The target is a LysR-family helix-turn-helix regulatory protein from an unclassified Paenibacillus. The site is a mostly helical surface where hydrophobic side chains lie among charged ones, and the binder is a nanobody, numbered sequentially along its chain. All structures and outcomes here come from computation, and none has been checked at the bench.

Target sequence: MEHRLLEYFLAVCEELHFTKAAEKLGISQPTLSQQIRLLENRVGSPLFQRIGKKVYVTEAGEILLKHSRNMFHELDQAQAAINEIQGMQRGRLRIGFCSG

Starting nanobody: EVQLVESGGGLVQPGGSLRLSCTASGMNSLILSMGWYRQAPGNQRELAATIRLFGDTEYADSVKGRFTISRDKNTVYLQMNSLKPEDTAVYYCHLLVYNSNRGLQSYWGQGTQVTVSS

Backbone model:
């Protein structure tokens, strides 16, 4: 599952408004809606309900939201730890481990 | 508070090059993406280029092969080569971050003018 789809999902969960979420993400609302439907197809369940003009998160959406937040938190922690290692080992990086 | 400092715009002849930079500071958040959007007079703001957390990039079709986005920590660069008059626009830096307390946050720079004219 691409983390970009989870970014879009998280934005809709936060705004509960597709147009506002799209504005935050810097993409068009039709593109966001299509990507959310792609995500729902890949997950196999609707993640949002539209009742009238309001957007609600489904039970499956709440589950995905909890785990998506945890994933982004772990990525933040991993990046912080990698940055700390690179700061400590800058002089030794070239002898054994090469990454871009 | 989050600050975006843009630089590198200006006036250039067709076929010329410019390099934009944008430095983000004042946040304690995971940077999910940094990018450049542009807006010509009378048009809507559109994506030019973006670079995401793990280095994957996306370009508008109109700039592919001419523009190159890159990132070094909190600074994003846009190398613009083979510039055309239709590239004339205000270029805005865009920052998307994640913070555990605030969720997704989006920030825009003040914009820098790029003018391509003979």
């Amino acid at each position: 599952m691409e983390h970009r789809l989870l970014e879009y999902f998280l934005a809709v969960c936060e705004e509960l408004h597709f147009t506002k979420a799209a504005e935050k993400l810097g993409i068009s609302q039709p593109t966001l809606s299509q990507q959310i439907r792609l995500l729902e197809n890949r997950v196999g369940s609707p993640l949002f309900q539209r009742i009238g003009k309001k957007v609600y998160v489904t039970e499956a959406g709440e589950i995905l939201l909890k785990h998506s937040r945890n994933m982004f938190h772990e990525l933040d922690q991993a990046q912080a730890a990698i940055n700390e290692i690179q700061g400590m080992q800058r002089g030794r990086l070239r002898i054994g481990f090469c990454s871009g | 508070e989050v600050q975006l400092v843009e630089s590198g715009g200006g006036l250039v002849q067709p076929g010329g090059s410019l390099r934009l930079s944008c430095t983000a500071s004042g946040m304690n958040s995971l940077i999910l993406s940094m990018g450049w959007y542009r807006q010509a007079p009378g048009n809507q703001r559109e994506l030019a280029a973006t670079i995401r957390l793990f280095g994957d990039t996306e370009y508008a079709d109109s700039v592919k092969g001419r523009f190159t986005i890159s990132r070094d920590k909190n600074t994003v660069y846009l190398q613009m080569n083979s510039l055309k008059p239709e590239d004339t626009a205000v270029y805005y830096c865009h920052l998307l971050v994640y913070n555990s307390n605030r969720g997704l946050q989006s920030y825009w720079g003040q914009g820098t003018q790029v003018t391509v004219s003979s």

Each step mutates the incumbent, the best design so far, and is judged against it.

## Step 1: S100F, G103L

In the nanobody's CDR3, S100 hydrogen-bonds to target H73, and G103 grazes target E14. Would you expect S100F with G103L to loosen the hold on the target?

Prediction: Yes, it loosens. The variant cannot be placed reliably, so contacts do not explain the loss. The starting design stays.

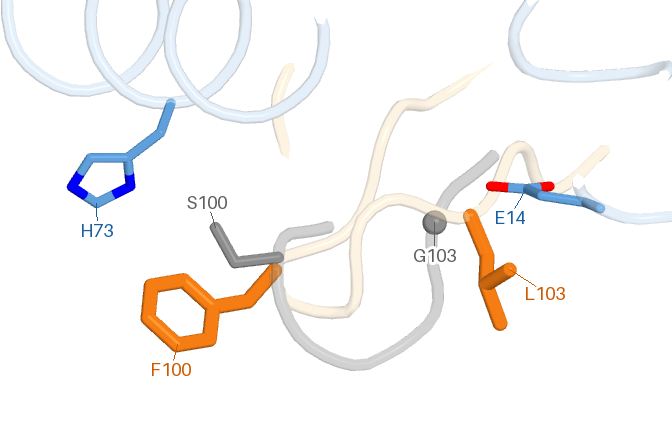
S100F and G103L, overlaid on the earlier pose near target E14 and H73, with old side chains gray, new ones orange and target residues blue. Dashes in these pictures mark polar contacts in a single prediction; the text goes by what most predictions agree on, which may be fewer bonds.

## Step 2: E58Y, L96I, L104A

CDR2's E58 forms a salt bridge with target R4. In CDR3, L96 skims target E7, K24 and L25, while L104 rests against target L10, A11 and E14. Might the E58Y, L96I, L104A variant bind more poorly?

Prediction: Yes, far poorer binding is expected. No trustworthy pose emerges. Losing a charge pair and hydrophobic bulk could each contribute.

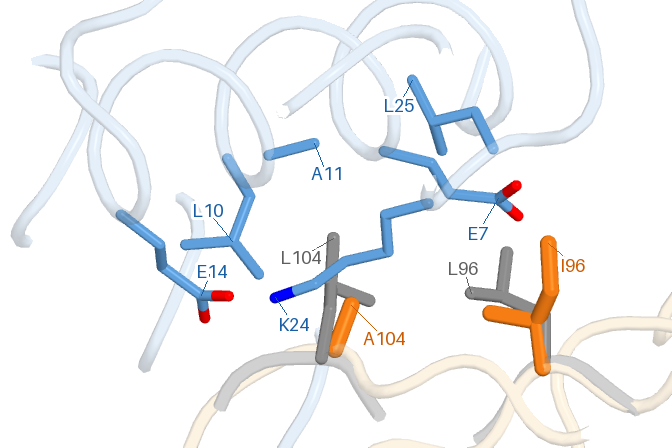
L104A and L96I, overlaid on the earlier pose near target L10, A11 and L25.

## Step 3: S29Y, L96E, S106E

CDR1's S29 brushes target D76, L96 lies near target E7, and CDR3's S106 hydrogen-bonds to target K24's backbone. What is the effect of S29Y, L96E and S106E on binding?

Prediction: Strongly negative. The placement is uncertain, though a new carboxylate near target E7 is a plausible liability.

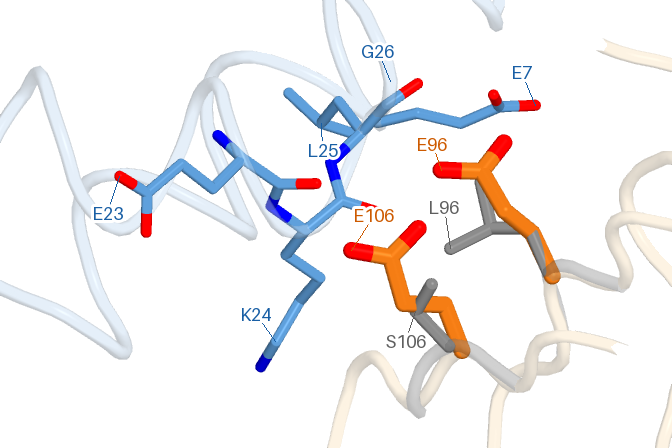
S106E and L96E, overlaid on the earlier pose near target E7, K24 and L25.

## Step 4: R52K, L104V

CDR2's R52 lies against target R4, a like charge, and L104 covers target L10, A11 and E14. Do R52K and L104V tend to improve or spoil binding?

Prediction: They tend to spoil it. K52 gains a salt bridge to target E7, but V104 no longer reaches target A11. Valine may be too small here.

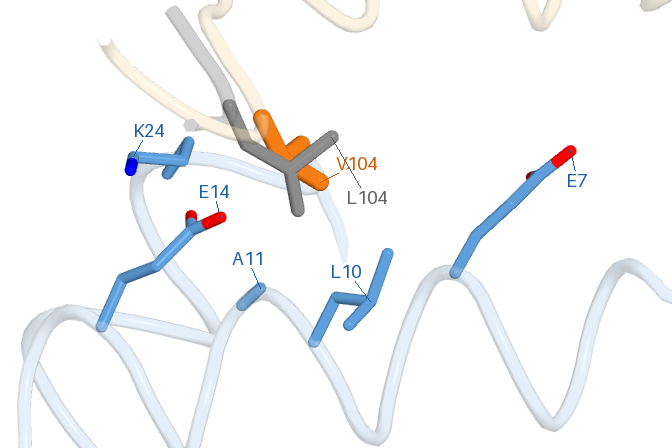
L104V beside target L10, A11 and E14.

## Step 5: L32R, F54Q, L104H

CDR1's L32 sits against target E7 and F72, CDR2's F54 against target H3, and L104 against target L10 and A11. Do L32R, F54Q and L104H reduce binding?

Prediction: Yes, they reduce it. The pose shifts. R32 and H104 both make polar bonds to target E7, but R32 leaves target F72 and Q54 scarcely meets target H3. The new bonds apparently cannot repay the lost packing.

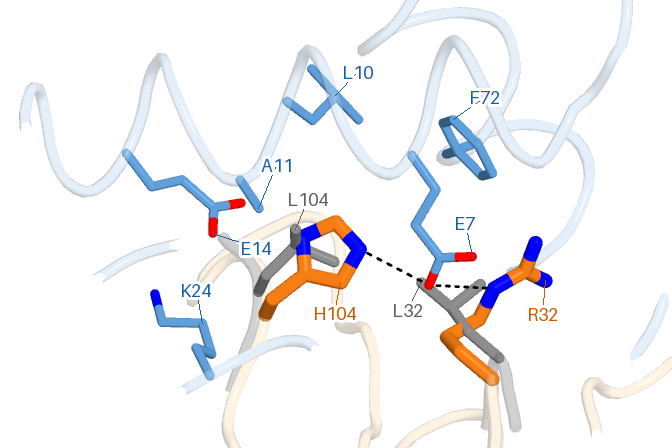
L104H and L32R beside target E7, L10, E14 and F72.

## Step 6: R52H, L104Q, S106A

R52 still faces target R4, L104 covers target L10 and A11, and S106 bonds to target K24. With R52H, L104Q and S106A, does the variant retain less affinity than the incumbent?

Prediction: No, it retains about the same. H52 hydrogen-bonds to target E7, and Q104 keeps the L10 and A11 contacts while bonding to the target's backbone. These gains may offset the hydrogen bond A106 loses. The starting design remains the incumbent.

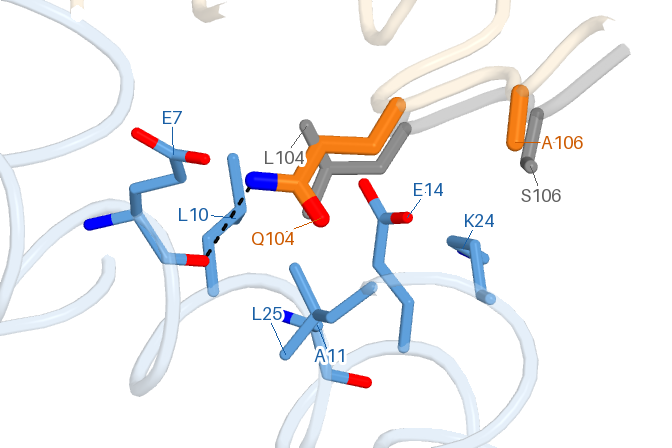
L104Q and S106A beside target E7, L10, A11 and K24.

## Step 7: S29G, Y98F

S29 only brushes target D76, while CDR3's Y98 leans on target L10 and F72. Would you expect S29G with Y98F to loosen the hold?

Prediction: No, the hold is about unchanged. F98 keeps those contacts and adds target H73, suggesting the hydroxyl is dispensable. The pair is not adopted.

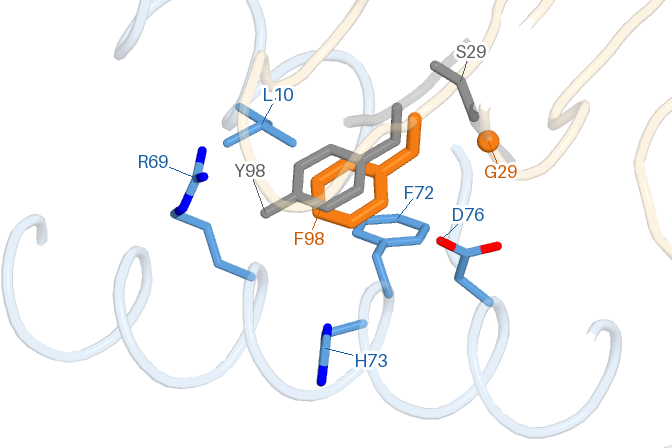
Y98F and S29G near target L10, F72, H73 and D76.

## Step 8: S29G, Y98F, L104I

The same pair now comes with L104I, where leucine touches target L10, A11 and E14 and makes backbone hydrogen bonds to target E14 and K24. Might this variant bind more poorly?

Prediction: No, it should bind better. I104 keeps the backbone bonds and trades target A11 for contact with K24, while F98 reaches target R69 and L96 settles against target L25. Comparison with step 7 credits L104I in this background, probably through a better-fitting shape. All three mutations carry forward.

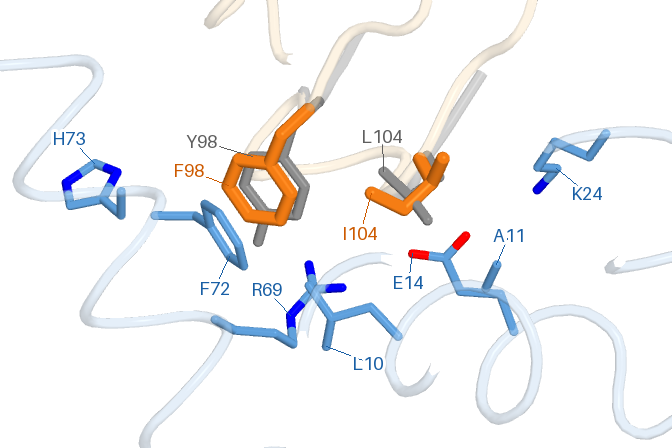
L104I and Y98F beside target L10, E14, K24, R69 and F72.

## Step 9: S100F, S106A

The hydroxyls of S100 and S106 bond to target H73 and target K24's backbone, respectively. What is the effect of S100F with S106A?

Prediction: Neutral. Both bonds go, but F100 lies against target R69 and H73, perhaps compensating. The incumbent stays.

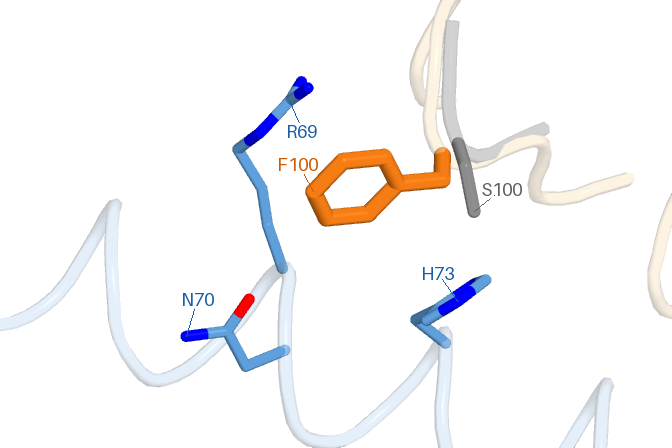
S100F beside target R69, N70 and H73.

## Step 10: L96M, N99S, S100V

L96 touches target L25, CDR3's N99 has no lasting target contact, and S100 bonds to target H73. Do L96M, N99S and S100V tend to improve or spoil binding?

Prediction: They tend to spoil it. M96 still meets target L25, but V100 touches target H73 without bonding, and the nanobody's H94 loses its bond to target K24. Those losses may add up.

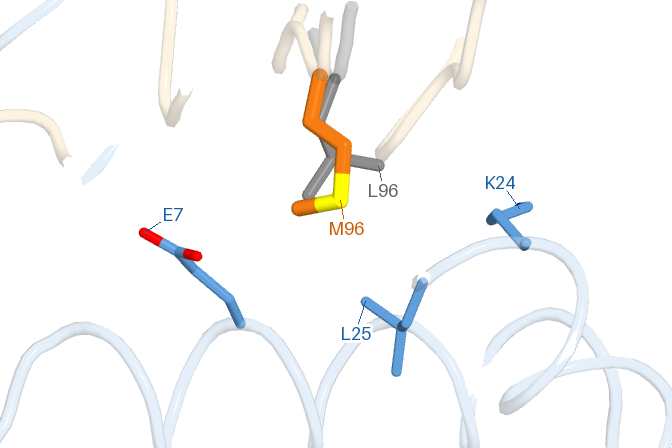
L96M beside target E7, K24 and L25.

## Step 11: L32N, S100A

L32 contacts target E7 and F72, and S100 bonds to target H73 and, through its backbone, to target R69. Do L32N and S100A reduce binding?

Prediction: Yes, sharply. N32 bonds to target E7 but leaves F72, A100 loses its hydrogen bonds, and I104 slips off target E14 and K24. As in step 5, a polar residue at 32 seems a poor trade.

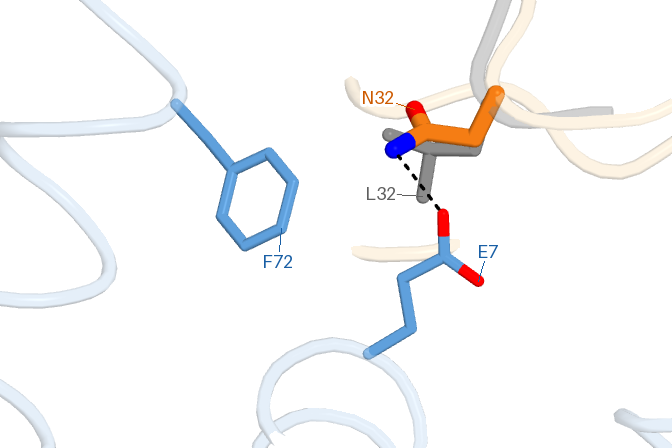
L32N beside target E7 and F72.

## Step 12: G29K, L32F

G29 just reaches target D76, and L32 fits against target E7 and F72. Does the G29K, L32F variant retain less affinity than the incumbent?

Prediction: Yes, much less. Yet F32 keeps both partners, and K29 merely skims target D76 and Q79. The contacts leave this drop unexplained.

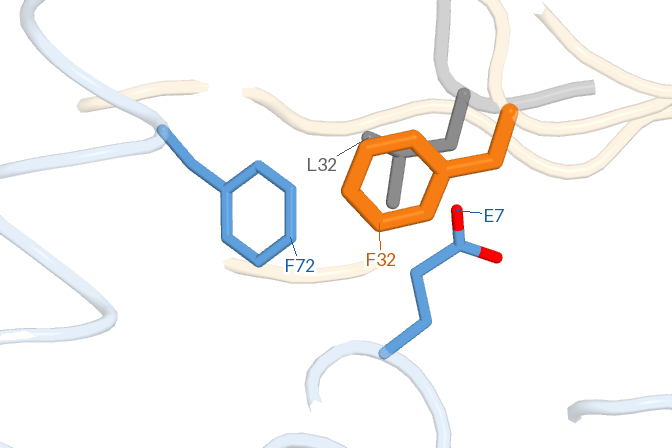
L32F beside target E7 and F72.

## Step 13: R52N, G103D, I104Q

R52 now bridges to target E7, G103 grazes target E14 and R69, and I104 touches target L10, E14 and K24. Would you expect R52N, G103D and I104Q to loosen the hold?

Prediction: Yes, greatly. No dependable pose is found. Glutamine at 104 was tolerated in step 6, so suspicion leans toward the lost salt bridge or an aspartate beside target E14.

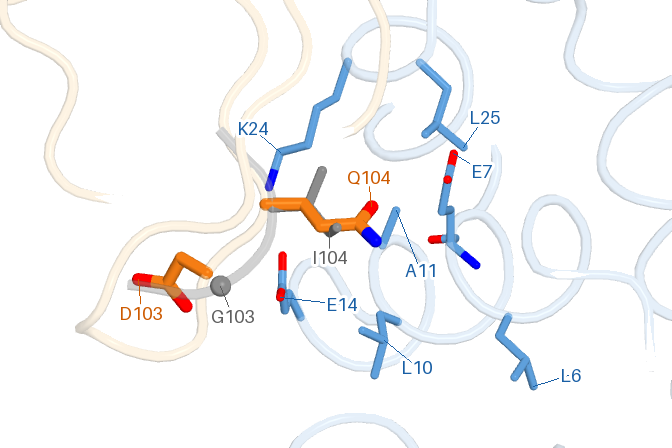
I104Q and G103D, overlaid on the earlier pose near target L10, E14 and K24.

## Step 14: G103Q, I104K, S106D

G103 lies near target E14, while I104 and S106 both contact target K24. Might the G103Q, I104K, S106D variant bind more poorly?

Prediction: Yes, much poorer binding is expected. The model cannot settle on a placement. A charge against target L10 could be costly, and step 3 also fared badly with an acid at 106.

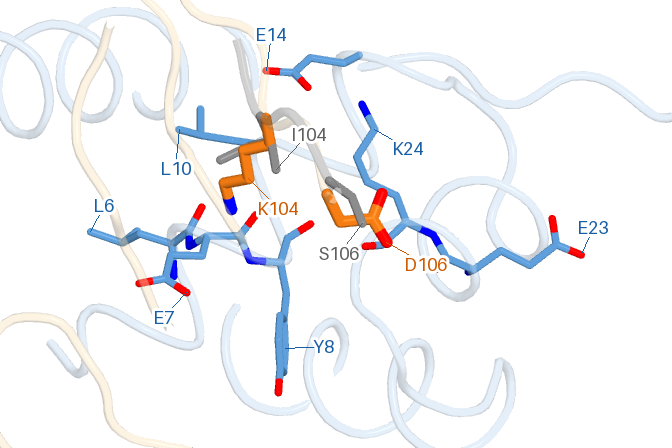
I104K and S106D, overlaid on the earlier pose near target L10, E23 and K24.

## Step 15: F54V, L96Y

F54 now rests on target H3 and L75, and L96 on target L25. What is the effect of F54V with L96Y?

Prediction: Strongly negative. With the pose in doubt, we can only guess that valine covers too little or tyrosine crowds its neighbors.

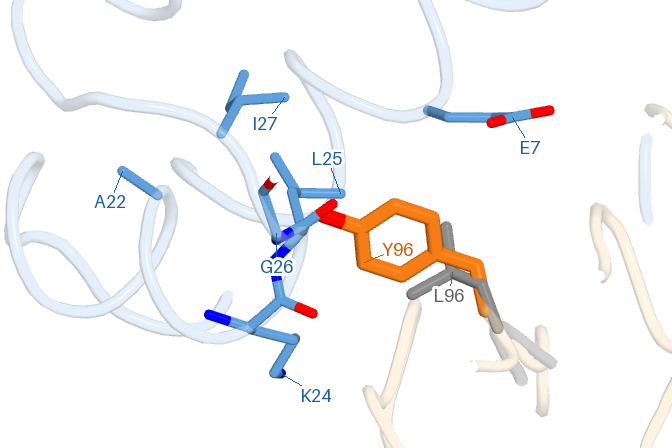
L96Y, overlaid on the earlier pose near target E7, K24 and L25.

## Step 16: H94Y, G103L

At the base of CDR3, H94 hydrogen-bonds to target K24's backbone, while G103 hardly meets target E14 and R69. Do H94Y and G103L tend to improve or spoil binding?

Prediction: They tend to improve it. Y94 bonds to the backbone of target K24 and L25 and lies against L25, while L103 presses on target E14. The nanobody's R102 engages target R69, N70 and H73, although S100 lets go of H73. Broader coverage probably helps, and both mutations carry forward with shared credit.

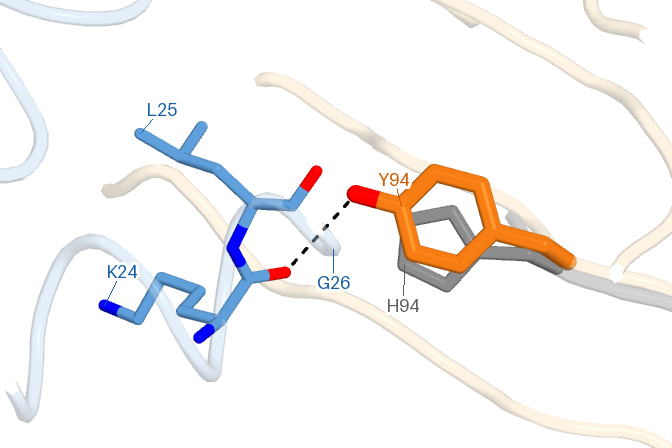
H94Y beside target K24, L25 and G26.

## Step 17: R52D, F54Y, Y94V

R52 contacts target R4 and E7, F54 touches target H3 and L75, and Y94 holds target K24 and L25. Do R52D, F54Y and Y94V reduce binding?

Prediction: Yes, severely. D52 forms a salt bridge with target R4, but Y54 leaves target L75 and V94 makes no lasting contact. Losing the tyrosine's reach at 94 may outweigh the charge match.

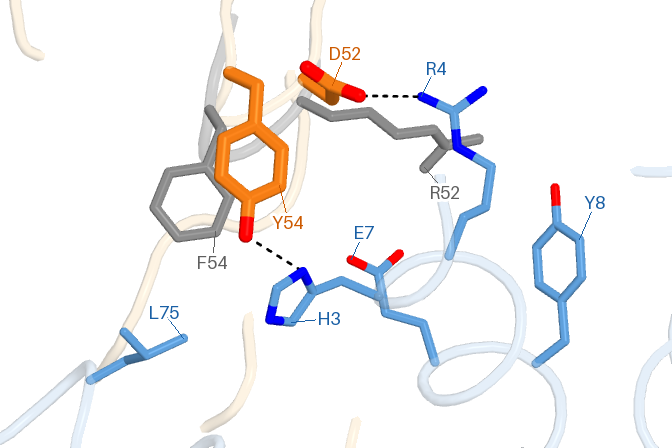
R52D and F54Y beside target H3, R4, E7 and L75.

## Step 18: R52H, S100F

R52 bridges to target E7 but crowds the positive target R4, and S100 now lacks a steady partner. Does the R52H, S100F variant retain less affinity than the incumbent?

Prediction: No, it holds more. H52 touches target R4 without the like charge, and F100 covers target R69 and H73. These gains seem to outweigh losing the E7 bridge and R102's bonds to target R69 and N70. Both mutations carry forward, though neither is tested alone.

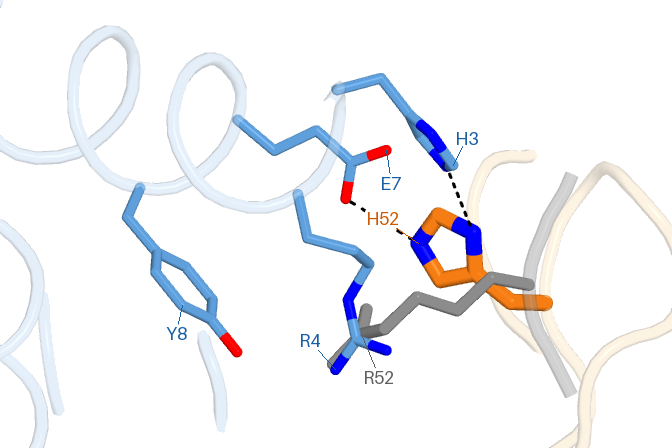
R52H beside target H3, R4, E7 and Y8.

## Step 19: I104M, S106R

I104 lies against target L10, A11 and K24, and S106 bonds to target K24's backbone. Would you expect I104M with S106R to loosen the hold?

Prediction: Yes, a great deal. M104 keeps target L10 and A11, and R106 bonds to the backbone of target E23 and K24, but L96 leaves target L25. Arginine beside target K24 may be unfavorable, though the contacts explain little of so large a loss.

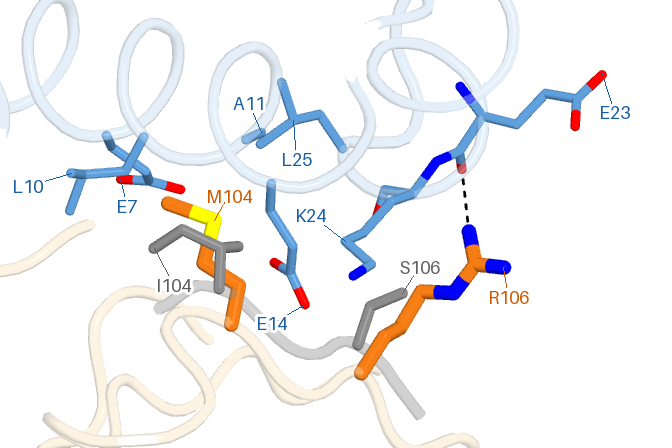
I104M and S106R beside target L10, A11, E23 and K24.

## What the target asks of a binder

The best design comes from step 18 and is predicted to bind far better than the start. It carries S29G, R52H, H94Y, Y98F, S100F, G103L and L104I.

Final nanobody: EVQLVESGGGLVQPGGSLRLSCTASGMNGLILSMGWYRQAPGNQRELAATIHLFGDTEYADSVKGRFTISRDKNTVYLQMNSLKPEDTAVYYCYLLVFNFNRLIQSYWGQGTQVTVSS

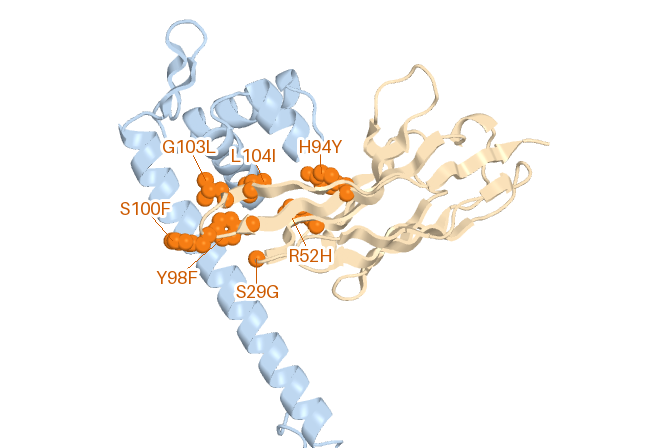
The final complex, with the target pale blue, the nanobody pale orange and the changed side chains as orange spheres.

The predictions favor a largely hydrophobic CDR3. Isoleucine at 104, against target L10, A11 and K24, has the clearest individual support. Phenylalanines at 98 and 100 cover target R69 and H73, with F98 also on target L10 and F72, and L103 lies against target E14 and R69. Y94, S106 and framework Y37 hydrogen-bond to the target's backbone from K24 to G26, while L96 touches target L25.

Elsewhere, the modelled interface keeps L30 on target L75, L32 on target F72 and F54 on target H3. Target R4 takes histidine at 52 and salt bridges from D56 and E58, while R102 pairs with target E14.

The predictions disfavor replacing L32, F54 or L96, shrinking 94 or 104, and putting a charge at 103, 104 or 106, although each warning rests on mutations made in combination. Above all, they favor keeping close hydrophobic contact over trading it for an extra salt bridge.